Client: A tryptophan sits on a helix of my target, a PIN domain-containing protein from Mycobacteriales, and my nanobody is modelled against that helix.

The target is: MSGIVFDTAAVLGWIHNHPYPQGIYWSFVEHGGIVVIPAAVLAAAEATERNRDALAVLLDAPHTLVSVLDRAAAADLGALLRRRVHSDQADMLITAAHAITEATSRGWYVLTDRAELLTQIDPKVLFDTLP

The starting nanobody is: EVQLVESGGGLVQPGGSLRLSCAASGVTSRNSAMGWFRQAPGKGREFVATHISLSRIDRTNYADSVKGRFTISRDNAGNSVYLQMNSLRAEDTAVYYCLFLDLDKVISSSEYHYWGQGTQVTVSS

Co-folded model of the target and the binder:
């Protein structure tokens, strides 16, 4: 099964009909893949996006999966941040860490506008940069 | 390599019409998205319209500000995209940029998105 992880900018770009995240989303749908939205990323998008109907369209669209931030996922992203960043910055990097761990556990790319930050946290992360 | 050439811009009075064209050359893929963005002086680049063509999926999207006035279309070969702009207003004044996304090369190549040089649209009485 193929897929891609959407970072916050990809989610917002999709619901605003930008061609790049839209094209990528529907390309994965056409080929039987999935798009994963990490729950922490979804929370950031919910906090930013006033048009809740547009966000619901993405969440209800075929092949969209929201990955949970359960105890195991929290431990995984916490271990990554403890290893790679100063403790006083960890709270501000939760969305990035969740996207990285969801992508690396699957061997998938993150669609993002902050690839430099993701790479600083985990140099092995695979990413596709929003234009 | 893909190259994009926009044309059809110009000066037009409010309420008038223009048709923008974007021709893509060097295209080897079947699946693509083409679209239009615009940039007014002192502003960021703004989404206008997109047409996504996959083997089973064909989608068209518009910015709210242009719905009902602008229509995007593609030729049968899929290598040219057009933007029919009707009922033009002063706020439509901008440089219009064509975007091409090669959806067969997404993730696997760094050469999958391309921008044109832009064409000026000016709406003034």
């Amino acid at each position: 099964m193929s897929g891609i992880v959407f970072d916050t900018a990809a989610v917002l770009g999709w619901i605003h009909n930008h061609p790049y995240p839209q094209g990528i989303y529907w390309s994965f749908v056409e080929h039987g893949g999935i798009v994963v939205i990490p729950a922490a990323v979804l929370a950031a998008a919910e906090a930013t996006e006033r048009n809740r109907d547009a966000l619901a369209v993405l969440l209800d669209a075929p092949h969209t999966l929201v990955s949970v931030l359960d105890r195991a996922a929290a431990a995984d992203l916490g271990a990554l941040l403890r290893r790679r960043v100063h403790s006083d910055q960890a709270d501000m990097l939760i969305t990035a860490a969740h996207a990285i761990t969801e992508a690396t556990s699957r061997g998938w790319y993150v669609l993002t506008d902050r690839a430099e930050l993701l790479t600083q946290i985990d140099p092995k992360v695979l990413f596709d940069t929003l234009p | 390599e893909v190259q994009l050439v926009e044309s059809g811009g110009g000066l037009v009075q409010p309420g008038g019409s223009l048709r923008l064209s974007c021709a893509a050359s060097g295209v080897t893929s079947r699946n693509s998205a083409m679209g239009w963005f615009r940039q007014a002086p002192g502003k960021g680049r703004e989404f206008v319209a997109t047409h996504i063509s996959l083997s089973r999926i064909d989608r068209t999207n518009y910015a709210d500000s242009v719905k009902g006035r602008f229509t995007i279309s593609r030729d049968n070969a899929g290598n040219s995209v057009y933007l029919q702009m009707n009922s033009l207003r002063a706020e439509d004044t901008a440089v219009y940029y064509c975007l091409f996304l090669d959806l067969d090369k997404v993730i696997s190549s760094s050469e999958y998105h391309y921008w044109g040089q832009g064409t000026q649209v000016t709406v003034s009485s």

Consultant: That is target Trp26, numbering each chain sequentially rather than by an antibody scheme. Every structure and binding outcome here is predicted, not measured. We compare each variant with the parent, the best design so far.

Client: Binder Leu54, in CDR2, rests on target Trp26, Ser27 and Glu30. Would ordering Leu54Tyr give me a better binder?

Consultant: No, a far worse one is predicted. There is no reliable pose to inspect, though the ring may be too bulky here.

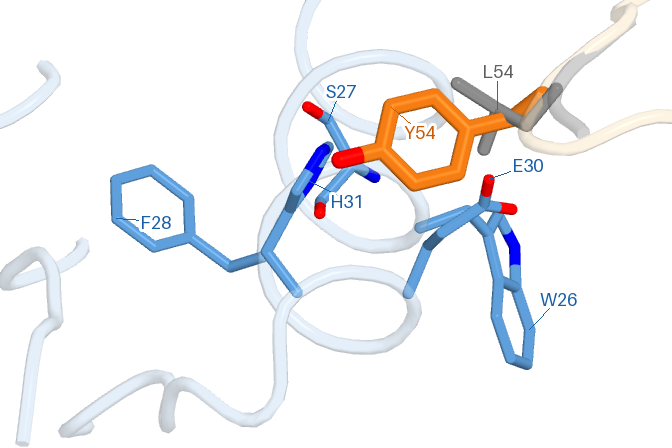
Leu54Tyr overlaid on the parent's pose near Trp26, Ser27 and Glu30, with the old side chain gray, the new one orange and target residues blue. These views use one predicted model apiece and draw its polar contacts as dashes; the text goes by what most predictions agree on, which may be fewer bonds.

Client: In CDR3, Leu103 lies against target Gly23. What does Leu103Phe do to binding?

Consultant: Predicted binding weakens, and the pose is uncertain. Glycine lets a side chain come close to the helix, where a rigid ring may fit poorly.

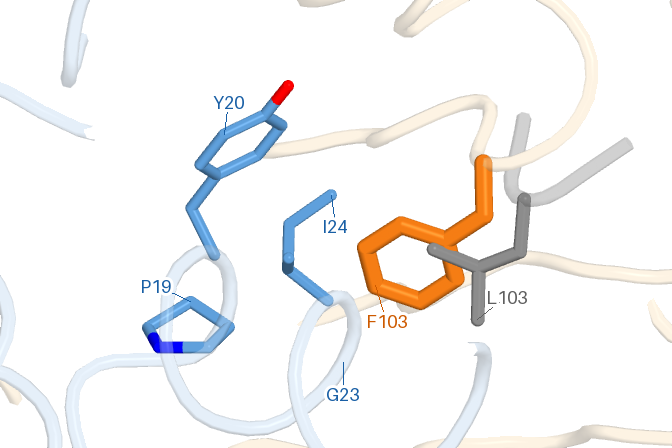
Leu103Phe near target Gly23 and Ile24.

Client: Take Leu54Asp, Ile107Leu and Tyr112Trp together. Ile107 contacts target Phe28 and Tyr109, while Tyr112 hydrogen-bonds to target Tyr20 and Asp128. Does this variant retain less affinity?

Consultant: Yes, much less is predicted, with no dependable pose. Aspartate at 54 could repel target Glu30, but no edit can be singled out.

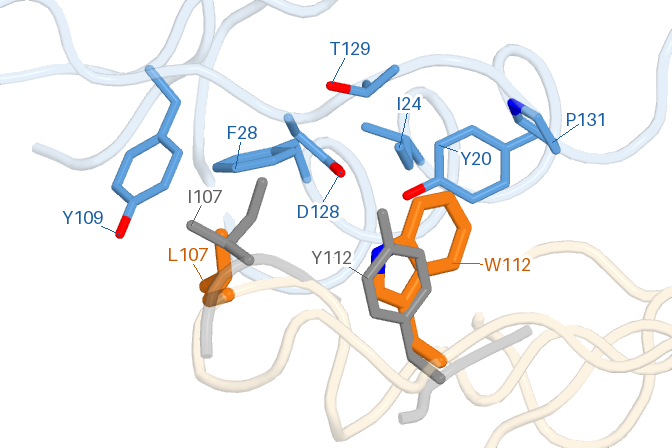
Ile107Leu and Tyr112Trp overlaid on the parent's pose near target Tyr20, Phe28, Tyr109 and Asp128.

Client: Ala33, in CDR1, has no consistent target contact. Would Ala33Met give me a better binder?

Consultant: Yes, a far better one is predicted, and it becomes the parent. Methionine reaches target Pro19, probably filling space that alanine leaves empty. The pose shifts: binder Phe37 moves from Pro19 to target Pro131, and Leu103's backbone hydrogen-bonds to target Ser27.

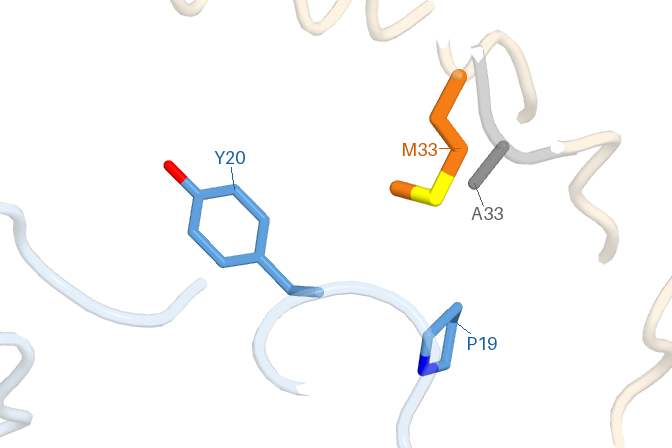
Ala33Met beside target Pro19 and Tyr20.

Client: His113, in CDR3, hydrogen-bonds to target Asp128. What consequence does His113Asp have?

Consultant: Binding is expected to weaken. The aspartate bonds to target Tyr20 but sits close to Asp128, so charge repulsion is a likely cost.

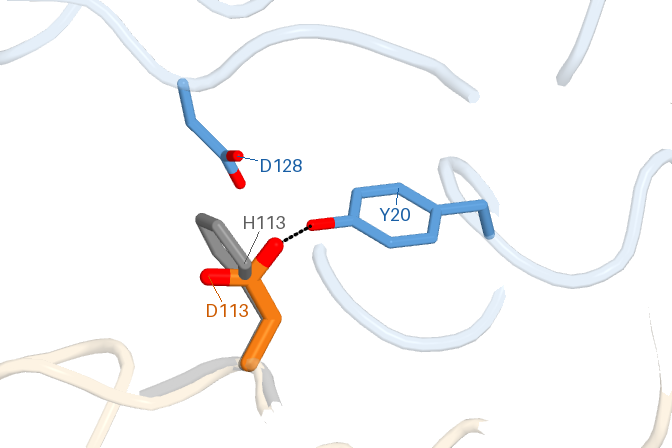
His113Asp with target Tyr20 and Asp128.

Client: Asn31 grazes target Glu30, and Met33 covers target Pro19. Does Asn31His with Met33Phe retain less affinity?

Consultant: Yes, less is predicted. The histidine bonds to Glu30 and the phenylalanine adds target Tyr20, but Leu103 loses its bond to target Ser27. Either ring might disturb the fit.

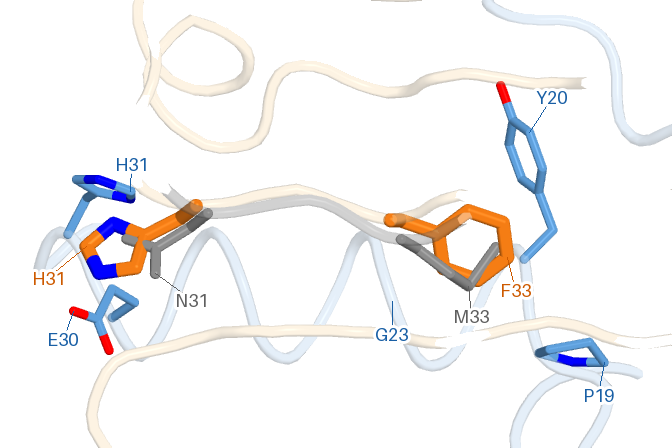
Asn31His and Met33Phe near target Pro19, Tyr20 and Glu30.

Client: Binder Ser109, in CDR3, only brushes target Tyr109. Would Ser109Gly be a better binder?

Consultant: Yes, by prediction, so it is the new parent. The glycine backbone hydrogen-bonds to that tyrosine, perhaps because the loop can bend more freely without a side chain.

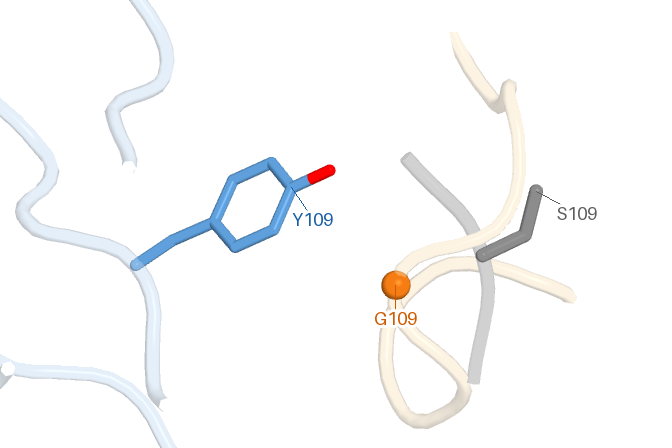
Ser109Gly beside target Tyr109.

Client: Leu103 now sits on target Ser27 and bonds to it through its backbone. What does Leu103Ile do?

Consultant: Predicted binding becomes much weaker. Isoleucine touches target Gly23 and Ser27, but the hydrogen bond is gone. Branching next to the backbone may spoil the loop's fit against the helix.

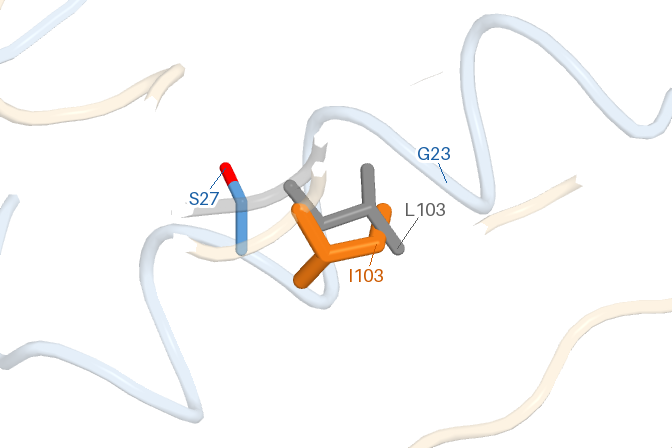
Leu103Ile with target Gly23 and Ser27.

Client: Leu101, in CDR3, leans on target Tyr20. Does Leu101Met retain less affinity?

Consultant: Yes, less is expected, although methionine keeps Tyr20 and adds target Ile24. The contacts do not explain the loss.

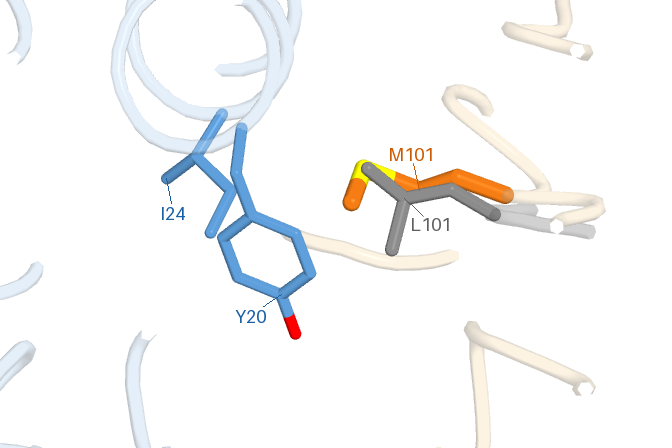
Leu101Met with target Tyr20 and Ile24.

Client: Arg59 bonds to target Gln22, Leu103 to target Ser27, and Tyr112 to target Asp128 while touching target Ile24. Would Arg59Ser, Leu103Val and Tyr112Phe together give a better binder?

Consultant: No, a far worse one in the model. All three hydrogen bonds disappear. Valine branches like isoleucine, which fits the earlier result at 103, but any of the edits could contribute.

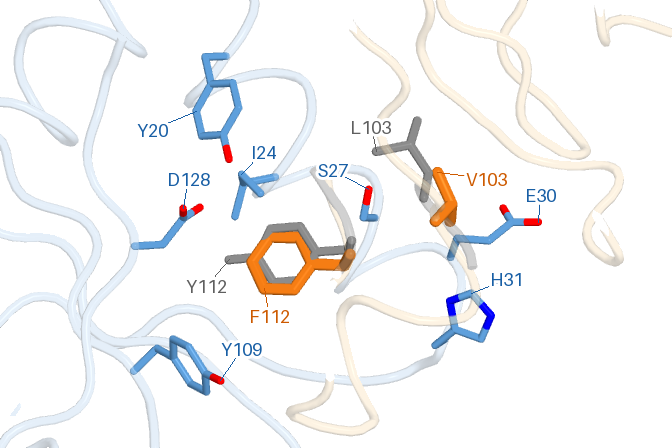
Leu103Val and Tyr112Phe near target Ile24, Ser27, Glu30 and Asp128.

Client: Ile52, in CDR2, skims target Gly23, and Leu101 rests on target Tyr20. What happens with Ile52Met plus Leu101Met?

Consultant: Predicted binding is about unchanged, so the parent stays. Met52 lightly touches target Gln22, Gly23 and Trp26, and Met101 again adds target Ile24. Since Leu101Met alone loses ground, Met52 may be compensating.

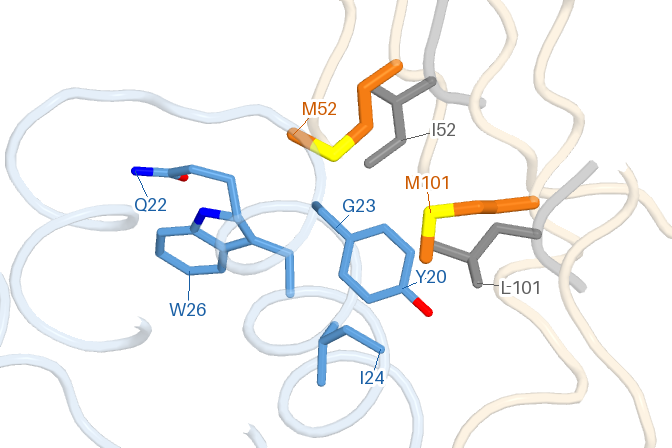
Ile52Met and Leu101Met near target Tyr20, Gln22, Gly23, Ile24 and Trp26.

Client: Now Met33Leu, Ile52Met and His113Asp. In the parent, those positions cover target Pro19, skim target Gly23 and bond to target Tyr20, respectively. Is less affinity retained?

Consultant: No, it is predicted to hold more, and all three carry forward. Leu33 keeps Pro19, Met52 makes light contact, and Asp113 bonds to and rests on Tyr20, still near target Asp128. Aspartate alone hurts an earlier parent, so the other edits may supply the gain.

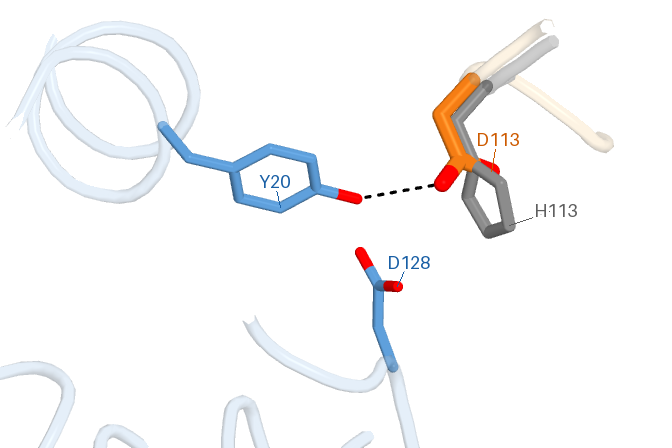
His113Asp with target Tyr20 and Asp128.

Client: Asn31 grazes target Glu30, Asp104 bonds to target His31, and Ile107 contacts target Ser2, Phe28 and His31. Would Asn31Arg, Asp104Ser and Ile107Gln improve the binder?

Consultant: No, the prediction is far worse. Arginine takes over the bond to His31, serine loses contact, and glutamine bonds to target Gly3, Tyr109 and Asp128. Leu103 loses its bond to target Ser27, so the new polar contacts may come at the expense of CDR3's fit.

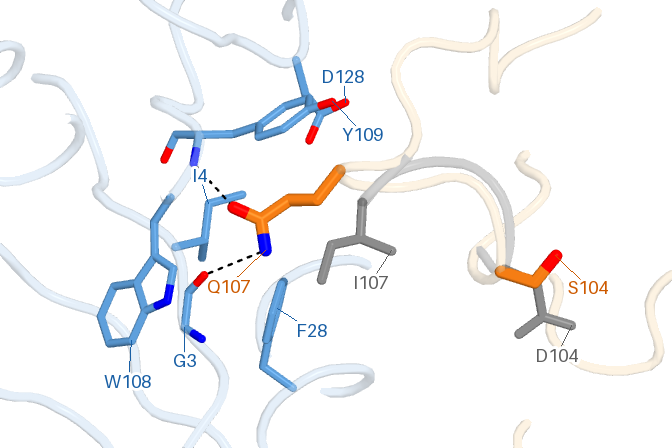
Asp104Ser and Ile107Gln, with the parent overlaid on the new pose, near target Gly3, Phe28, Tyr109 and Asp128.

Client: Leu54 contacts target Trp26 and Glu30, Leu101 target Tyr20 and Ile24, and Ile107 target Ser2, Phe28 and His31. What do Leu54Phe, Leu101Met and Ile107Pro do together?

Consultant: Modelled binding becomes much weaker. Most of those contacts survive, but Asp104's bond to His31 goes. Proline may distort CDR3, though a ring at 54 and methionine at 101 are already suspect.

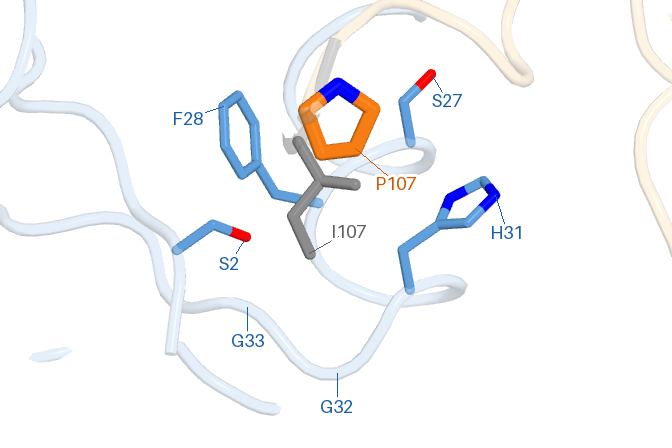
Ile107Pro near target Ser2, Ser27, Phe28 and His31.

Client: Arg30 has no lasting contact, Met52 lightly touches the target helix, and Tyr112 contacts target Ile24 and Asp128. Does the variant with Arg30Ser, Met52Ile and Tyr112Lys retain less affinity?

Consultant: Yes, far less is predicted. Ile52 rests on target Trp26, while Ser30 and Lys112 make no stable contact. The pose shifts and binder Phe37 leaves target His18 and Pro131, which may account for the loss.

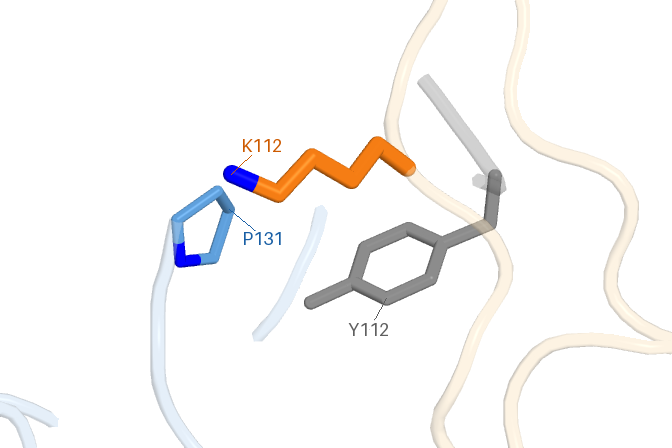
Tyr112Lys, with the parent overlaid on the new pose, and target Pro131.

Client: Tyr112 bonds to target Asp128, and Asp113 sits near it while bonding to target Tyr20. Would Tyr112Ser with Asp113Lys give me a better binder?

Consultant: Yes, a better one is predicted, and it becomes the parent. Serine gives up contact, but lysine keeps Tyr20, forms a salt bridge with Asp128 and bonds to the backbone of target Thr129. Turning repulsion into attraction is a plausible reason, though neither edit is tested alone.

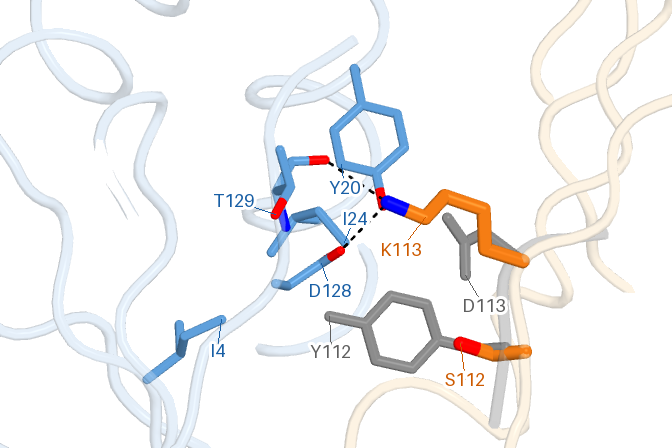
Tyr112Ser and Asp113Lys near target Tyr20, Ile24, Asp128 and Thr129.

Client: Leu101 rests on target Tyr20. What consequence does Leu101His have?

Consultant: Predicted binding weakens greatly. Histidine touches Tyr20 and target Ile24, but a polar ring probably suits that hydrophobic patch poorly. Together with the methionine result, this suggests that leucine's shape matters too.

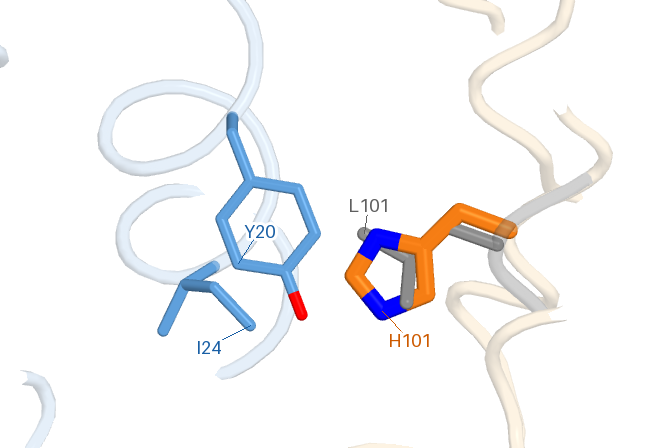
Leu101His with target Tyr20 and Ile24.

Client: Ile107 contacts target Ser2, Phe28 and His31. Does Ile107Phe retain less affinity?

Consultant: No, about the same is predicted, so the parent stays. Phenylalanine keeps those contacts and adds target Met1 and Gly33. This edge of the site seems to tolerate a ring without rewarding it.

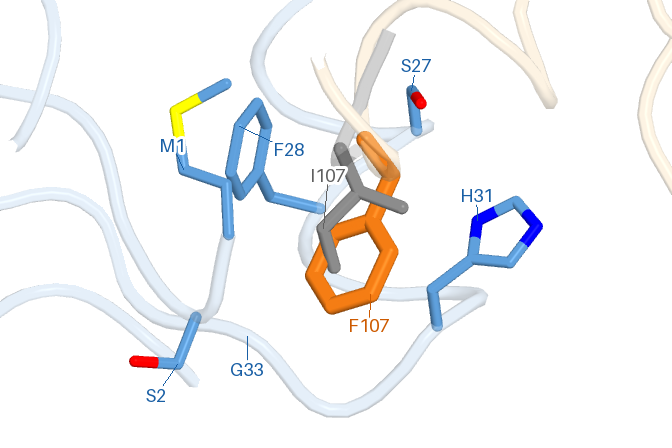
Ile107Phe near target Met1, Ser2, Phe28, His31 and Gly33.

Client: Which design is best overall?

Consultant: The one carrying Ala33Leu, Ile52Met, Ser109Gly, Tyr112Ser and His113Lys relative to the start. It is predicted to bind far better, with a confidently modelled interface.

Its sequence is: EVQLVESGGGLVQPGGSLRLSCAASGVTSRNSLMGWFRQAPGKGREFVATHMSLSRIDRTNYADSVKGRFTISRDNAGNSVYLQMNSLRAEDTAVYYCLFLDLDKVISGSESKYWGQGTQVTVSS

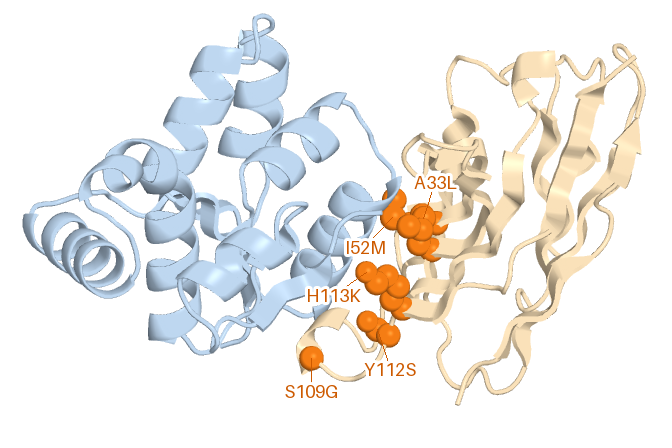
The final complex, with the target pale blue, the binder pale orange and side chains that differ from the start as orange spheres.

Client: So what does this target want from a binder?

Consultant: The predictions favor aliphatic side chains along its helix: leucine or methionine at binder position 33 over target Pro19, leucine at 54 against target Trp26, leucine at 101 on target Tyr20, and leucine at 103 with its backbone bonded to target Ser27. At 107, isoleucine or phenylalanine can cover target Phe28.

Around that core, they favor glycine at 109, bonding to target Tyr109, and lysine at 113 facing target Asp128, alongside serine at 112. The best design also keeps hydrogen bonds from binder Ser55, Arg59 and Asp104 to target Glu30, Gln22 and His31, respectively.

They argue against rings at 54 and 103, branching next to the backbone at 103, histidine or methionine at 101 and, less firmly, an acid at 113. Avoid choosing an edit just because it adds contacts, since several variants gain them and still lose predicted affinity.